Shaping a nanobody against a DUF1826 protein

The target is a DUF1826 domain-containing protein from the bacterial family Erythrobacteraceae, and the sequence used here may be just one domain of it. The binder is a nanobody, a single antibody domain of 120 residues with three binding loops, CDR1 to CDR3.

Target sequence: MTSLAFRSFSISSEPEILDDVLKPDRNLAVWKRDNNSGFDAVLDNAPTDFRFTAPKSHLPDLLPSKMDAHGFVRSATRTAFEADIIGLATRYCTLLSLNELEVRLELVTTNSCRKWHSDYVRARLISTYVGQGTQWLDGSDAIRVKQGLDPIHVHSMKAGDVGIFKGKLATNTPAIHRSPPIGGSGETRLLLVLNPPEER

Starting nanobody: EVQLVESGGGLVQAGGSLRLSCAASGFTLSNTLTYWYRQAPGKEREWVAAITPAGRTVYADSVKGRFTISRDNSKNTVYLQMNSLKPEDTAVYYCNVLRFRGRVGVDEYWGQGTQVTVSS

Co-folded model of the target and the binder:
Amino acid sequence: MTSLAFRSFSISSEPEILDDVLKPDRNLAVWKRDNNSGFDAVLDNAPTDFRFTAPKSHLPDLLPSKMDAHGFVRSATRTAFEADIIGLATRYCTLLSLNELEVRLELVTTNSCRKWHSDYVRARLISTYVGQGTQWLDGSDAIRVKQGLDPIHVHSMKAGDVGIFKGKLATNTPAIHRSPPIGGSGETRLLLVLNPPEER
Amino acid sequence: EVQLVESGGGLVQAGGSLRLSCAASGFTLSNTLTYWYRQAPGKEREWVAAITPAGRTVYADSVKGRFTISRDNSKNTVYLQMNSLKPEDTAVYYCNVLRFRGRVGVDEYWGQGTQVTVSS
Repeated sequence: MTSLAFRSFSISSEPEILDDVLKPDRNLAVWKRDNNSGFDAVLDNAPTDFRFTAPKSHLPDLLPSKMDAHGFVRSATRTAFEADIIGLATRYCTLLSLNELEVRLELVTTNSCRKWHSDYVRARLISTYVGQGTQWLDGSDAIRVKQGLDPIHVHSMKAGDVGIFKGKLATNTPAIHRSPPIGGSGETRLLLVLNPPEER
Repeated sequence: EVQLVESGGGLVQAGGSLRLSCAASGFTLSNTLTYWYRQAPGKEREWVAAITPAGRTVYADSVKGRFTISRDNSKNTVYLQMNSLKPEDTAVYYCNVLRFRGRVGVDEYWGQGTQVTVSS
């Protein structure tokens, strides 16, 4: 008889809650950040999304360069946005013992990734800066969805919240999540995804 | 050849202390995620503590404040300092090491275990 914990995630307004992803019986840690919103203006001038892989130590130079190259207008808001990404990258790399990471900044207008899924990584950091945040399931609902049933309680991150989601490479019970269904709404989501570097 | 060898277990009175060691050979602990687990008779194995190469640590609620995980890279050894021991801490204690290789996979290693017995 297999026992599954009723709560497979940790959630708190304290940033240190992200350390709980190191606990083997957790597959997700969520840091609620009520005052880390207001980045809509970063999307002025219709920038394009991007991704790159680099040493963590290079982010202070490389991130602004990528932002410039992709049409993000320089402003105090952009400076704060970049600082937040660098802070999250630093914490993510420390937790996962990484010197290098992939940074993705995505502009999403469709219902891509709307199915419940997990990822082929050790752990992925996701934060939505603009728009609706990522949805997730606890362990009991993850089992229900595998059995073809609807989940009972869908959890949602708000804009500014930070989640670290364990993937299939880290556990047999990875964090099940999806993008919110926003297709046809006219809404644009701006989200950050941090991953371990790809294998060479 | 990869080996993890636990030591430092034994019989101790309630309220006492023990320090467990997990010595690694054949690979370097400095780039790994190391856990201590324990298993009491008739119970499921449960995690106790974890440490990363960067020195980040987390603990199970049952041991927080009493147990401390640490690492000495020069000796390639992870320790578990156990203070204020209780009879409930009686178990076989195991060292578990995860070594990640990018996105492709993980190597997992287990020690043989060391017995800790706490008498009232």

Residues are numbered sequentially along each chain, with no antibody numbering scheme. The site on the target includes the helical residues D19, L22, T94, L95 and L96, along with the loop residues K23, P24, D25, S97, R122, L169, E198, E199 and R200.

Every structure and binding change here is a computational prediction, not a laboratory observation. Each candidate makes one substitution in the working design, the best nanobody so far, and is compared with it.

Problem: The nanobody's F100, in CDR3, rests against target R122. Does F100→M help or hurt?

Solution: It hurts predicted binding badly, and no reliable bound structure emerges. Methionine is hydrophobic too, but it replaces a flat ring with a flexible chain. An aromatic face can lie against the positively charged end of an arginine, and that may be what is missing.

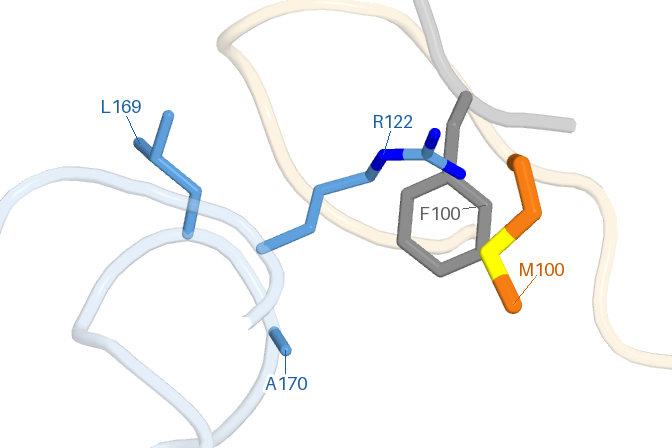
F100→M near target R122, L169 and A170, with the old side chain in gray, the new one in orange and target residues in blue. Here and below, any dashes link polar atoms that lie close in one sampled model; a bond that most other predictions lack is treated as absent in the text.

Problem: Further along CDR3, V104 touches target E199. What is the likely effect of V104→Y?

Solution: Likely no real change in binding, so the working design stays. The tyrosine finds no lasting contact with the target, and the nanobody's R103 stops packing against target E198. Since these losses cost so little, position 104 probably contributes little to the interface.

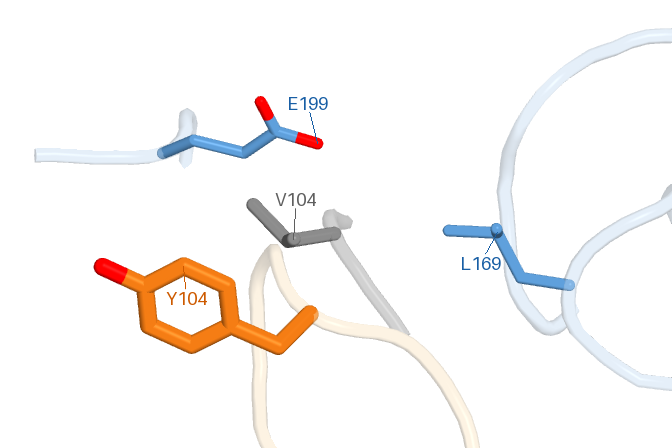
V104→Y with target L169 and E199.

Problem: Back at the nanobody's F100, which lies against target R122, would F100→R be preferred over the working design?

Solution: No, the working design is predicted to bind better, and the variant's placement is uncertain. Arginine would put a second positive charge beside R122. Repulsion may contribute, but neutral methionine fares poorly too, so the missing ring is the likelier common cause.

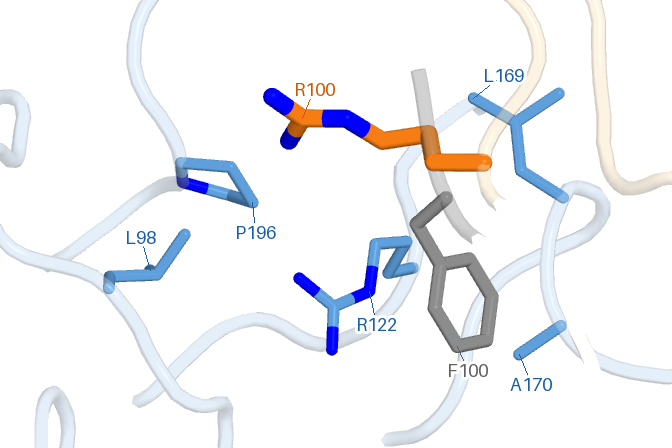
F100→R laid onto the earlier design's pose, with target L98, R122, L169, A170 and P196.

Problem: In CDR1, Y35 hydrogen-bonds to the backbone of target L22 and packs against P24. Does Y35→K leave binding unchanged?

Solution: No, predicted binding falls sharply, and the variant has no dependable pose. Tyrosine offers a ring for the proline to lean on and a hydroxyl held in place for the backbone. Lysine can donate hydrogen bonds, but its floppy, charged side chain probably cannot do both jobs.

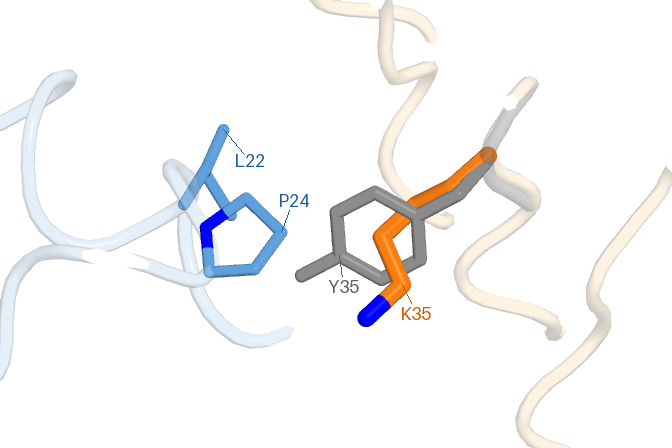
Y35→K laid onto the earlier design's pose, with target L22 and P24.

Problem: R103, in CDR3, forms a salt bridge with target E102, hydrogen-bonds to the backbone of P196 and packs against V121 and E198. It also sits near the target's positive R104. Does R103→V help or hurt?

Solution: It hurts, according to the prediction, and arginine stays. Valine touches only target P196 and P197. It removes the like-charge pairing, but the reach and polar contacts it gives up appear to be worth more.

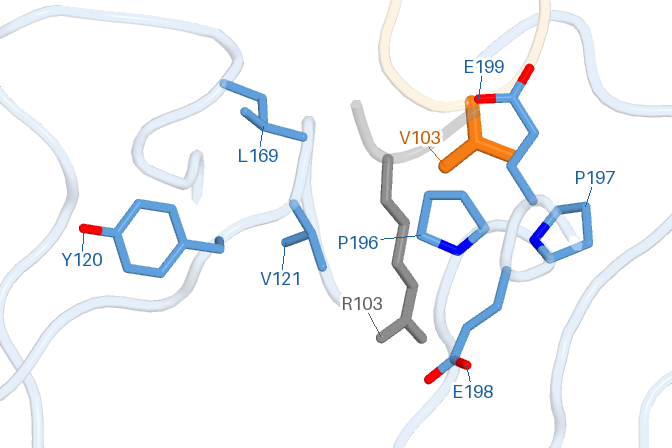
R103→V with target Y120, V121, L169 and P196 through E199.

Problem: V58, in CDR2, nestles against target D19, L22 and K23. What is the likely effect of V58→N?

Solution: Likely a large loss in binding, with no trustworthy model of the complex. Two of those neighbors are charged, so a polar side chain might seem suitable. But charged residues have carbon stems, and together with L22 these probably form a surface better suited to compact, nonpolar valine.

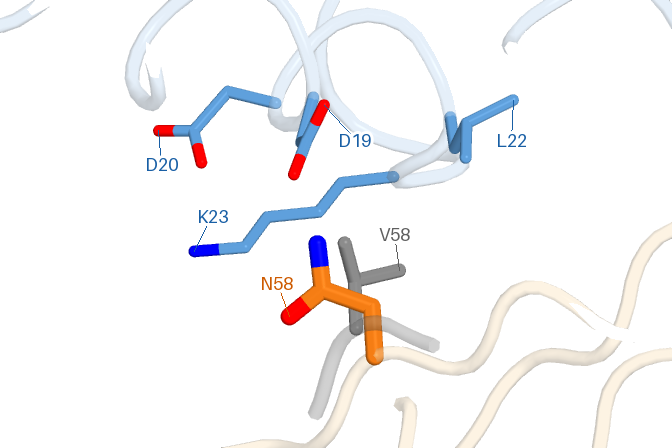
V58→N with target D19, D20, L22 and K23.

Problem: The nanobody still has F100 against target R122. Would F100→Y be preferred over the working design?

Solution: Yes, it is predicted to bind far better, and Y100 enters the working design. Tyrosine packs against the same R122, so the contacts alone do not explain the size of the gain. It keeps the ring that methionine and arginine lack, and its hydroxyl may suit the polar surroundings of an arginine, though no new hydrogen bond is evident.

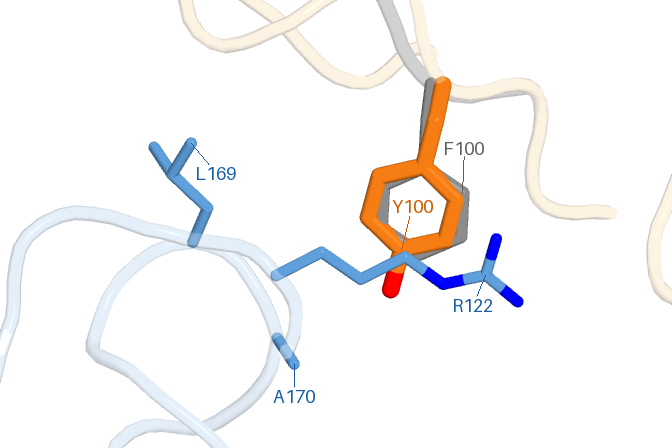
F100→Y with target R122, L169 and A170.

Problem: T52, in CDR2, packs against target L22. Does T52→R leave binding unchanged?

Solution: No, computed binding drops steeply, and the model cannot place the variant with confidence. Threonine is short and shares L22 with several other nanobody side chains. A long, charged arginine probably has trouble fitting into that crowded, greasy spot.

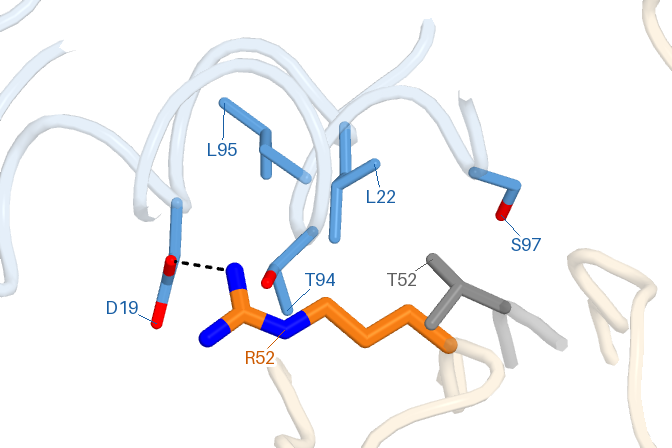
T52→R with target D19, L22, T94, L95 and S97.

Problem: In the current working design, L33 of CDR1 only grazes target L22 and R122. Does L33→F help or hurt?

Solution: It helps predicted binding, and F33 joins Y100 in the working design. Phenylalanine packs against target L22, L96 and S97. The larger side chain seems to fill space that leucine leaves open, bridging two hydrophobic residues that are far apart in the target's sequence.

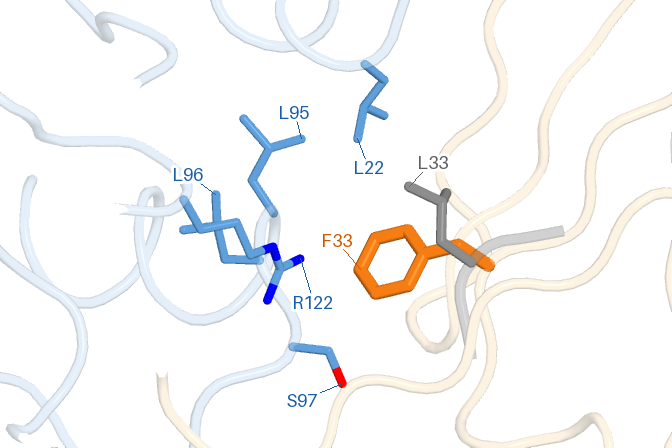
L33→F with target L22, L95, L96, S97 and R122.

Problem: The nanobody's F33 now sits against target L22, L96 and S97. What is the likely effect of F33→T?

Solution: Likely a large loss in binding, so F33 stays. Threonine merely brushes L22. Elsewhere, the nanobody's Y35 loses its hydrogen bond to the L22 backbone, and R103 loses a contact with target E199. A small residue here appears to leave a gap and unsettle other parts of the interface.

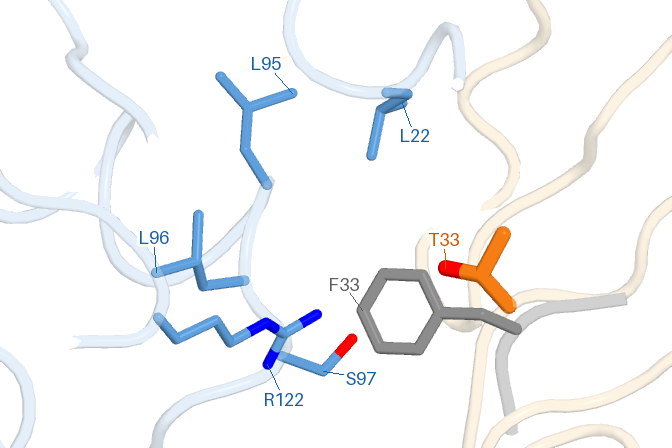
F33→T with target L22, L95, L96, S97 and R122.

Problem: The nanobody's Y35 holds its hydrogen bond to the target's L22 backbone and its contact with P24. Would Y35→L be preferred over the working design?

Solution: No, the working design is expected to bind far better, and the variant settles into no convincing pose. Leucine is uncharged and hydrophobic, yet it fares badly, as lysine does. Both lack the ring and the hydroxyl, which suggests that this pairing matters, although neither candidate separates one from the other.

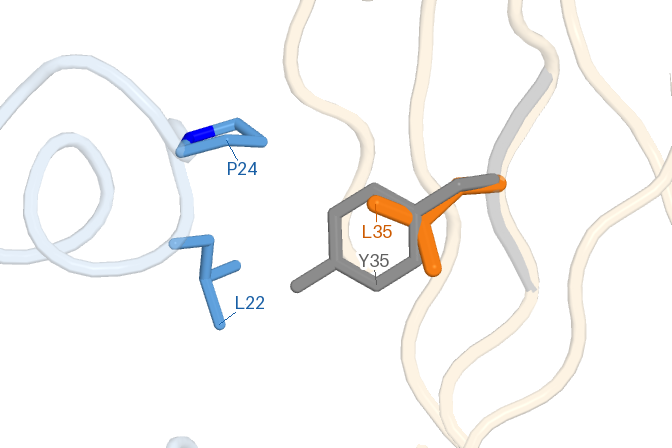
Y35→L laid onto the earlier design's pose, with target L22 and P24.

Problem: The nanobody's V58 still touches target D19, L22 and K23. Does V58→M leave binding unchanged?

Solution: No, predicted binding goes down, and valine stays. Methionine keeps L22 and K23 but loses D19, while the nanobody's T52 comes away from L22. A new hydrogen bond from nanobody E44 to target S3 does not make up the difference. Taken with the asparagine result, this suggests that position 58 needs to be both nonpolar and compact.

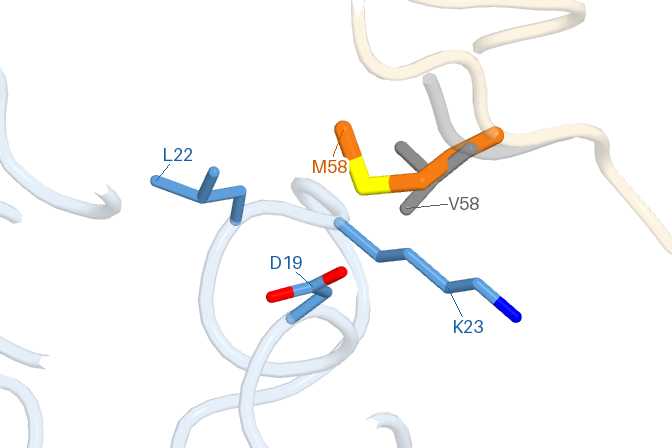
V58→M with target D19, L22 and K23.

Problem: Next door in CDR2, Y59 makes only glancing contact with target K23. Does Y59→Q help or hurt?

Solution: It hurts in the prediction, so tyrosine stays. Glutamine skims K23 just as lightly, and the contacts do not explain the loss. The tyrosine may help support the nanobody's own structure around CDR2.

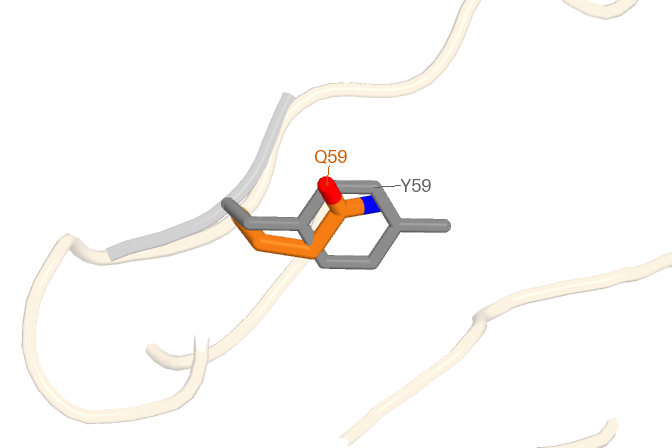
Y59→Q, with no target residue close enough to be drawn.

Problem: R56, in CDR2, makes a salt bridge with target D19. What is the likely effect of R56→I?

Solution: Likely a gain in binding, and I56 is carried forward. Isoleucine packs against target D19, L22 and L95, while the nanobody's R103 loses its contact with target E199. A surface salt bridge competes with water and often earns little, so covering two leucines is plausibly the better trade. The arginine also lies near target R91 in the starting model, and removing that like charge may help.

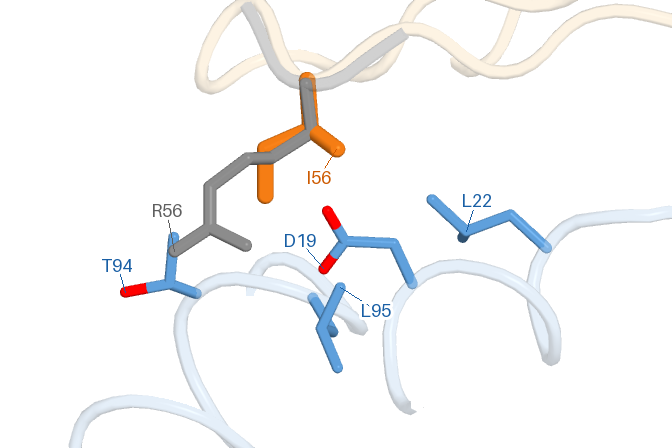
R56→I with target D19, L22, T94 and L95.

Problem: The nanobody's F33 packs against target L22, L96 and S97. Would F33→W be preferred over the working design?

Solution: No, the working design is predicted to bind far better. Tryptophan keeps L96 and S97 and reaches R122, but it loses L22. The space seems to have a preferred size: threonine and leucine underfill it, while tryptophan's double ring may be too bulky to sit where phenylalanine does.

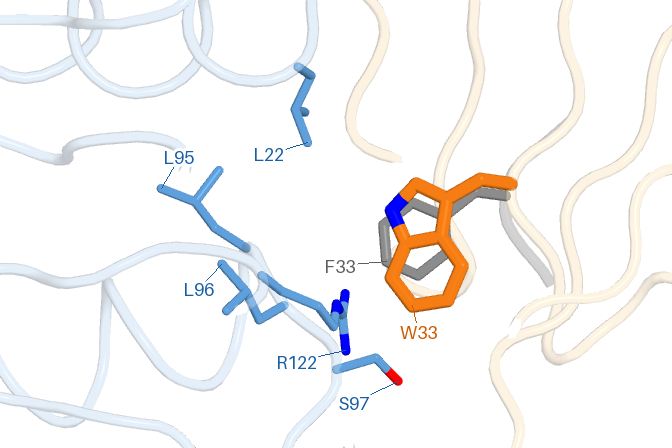
F33→W with target L22, L95, L96, S97 and R122.

The best design overall carries L33→F, R56→I and F100→Y. It is predicted to bind far better than the starting nanobody, and its interface is modelled with confidence.

Final nanobody: EVQLVESGGGLVQAGGSLRLSCAASGFTLSNTFTYWYRQAPGKEREWVAAITPAGITVYADSVKGRFTISRDNSKNTVYLQMNSLKPEDTAVYYCNVLRYRGRVGVDEYWGQGTQVTVSS

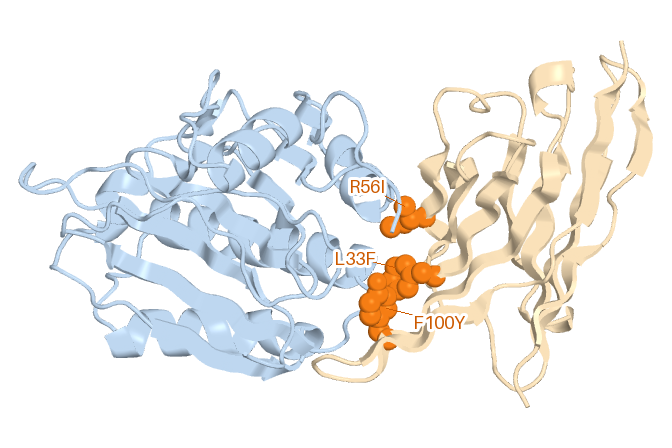
The final complex, with the target in pale blue, the nanobody in pale orange and the side chains that differ from the start as orange spheres.

What does this target want from a binder? The predictions favor close, mostly nonpolar packing around target L22, extending to L95 and L96. On the nanobody, that means phenylalanine at 33, a small residue such as threonine at 52, isoleucine at 56 and compact valine at 58. They also favor two tyrosines, Y35 to hydrogen-bond to the L22 backbone and meet P24, and Y100 to lie against R122.

Arginine is favored over valine at 103, although its salt bridge is absent from the final model, and Y59 is worth keeping despite its slight contact. The nanobody's W47 meets target K23 through D25 and its P53 meets S97, but neither is tested here. Position 104 looks more tolerant.

The predictions argue against giving up the rings at 35 and 100, placing a long charged side chain at 52, making 58 polar or longer, and going much smaller or larger than phenylalanine at 33. Even beside an acidic residue such as target D19, they favor a well-fitted hydrophobic side chain at 56 over the salt bridge it replaces.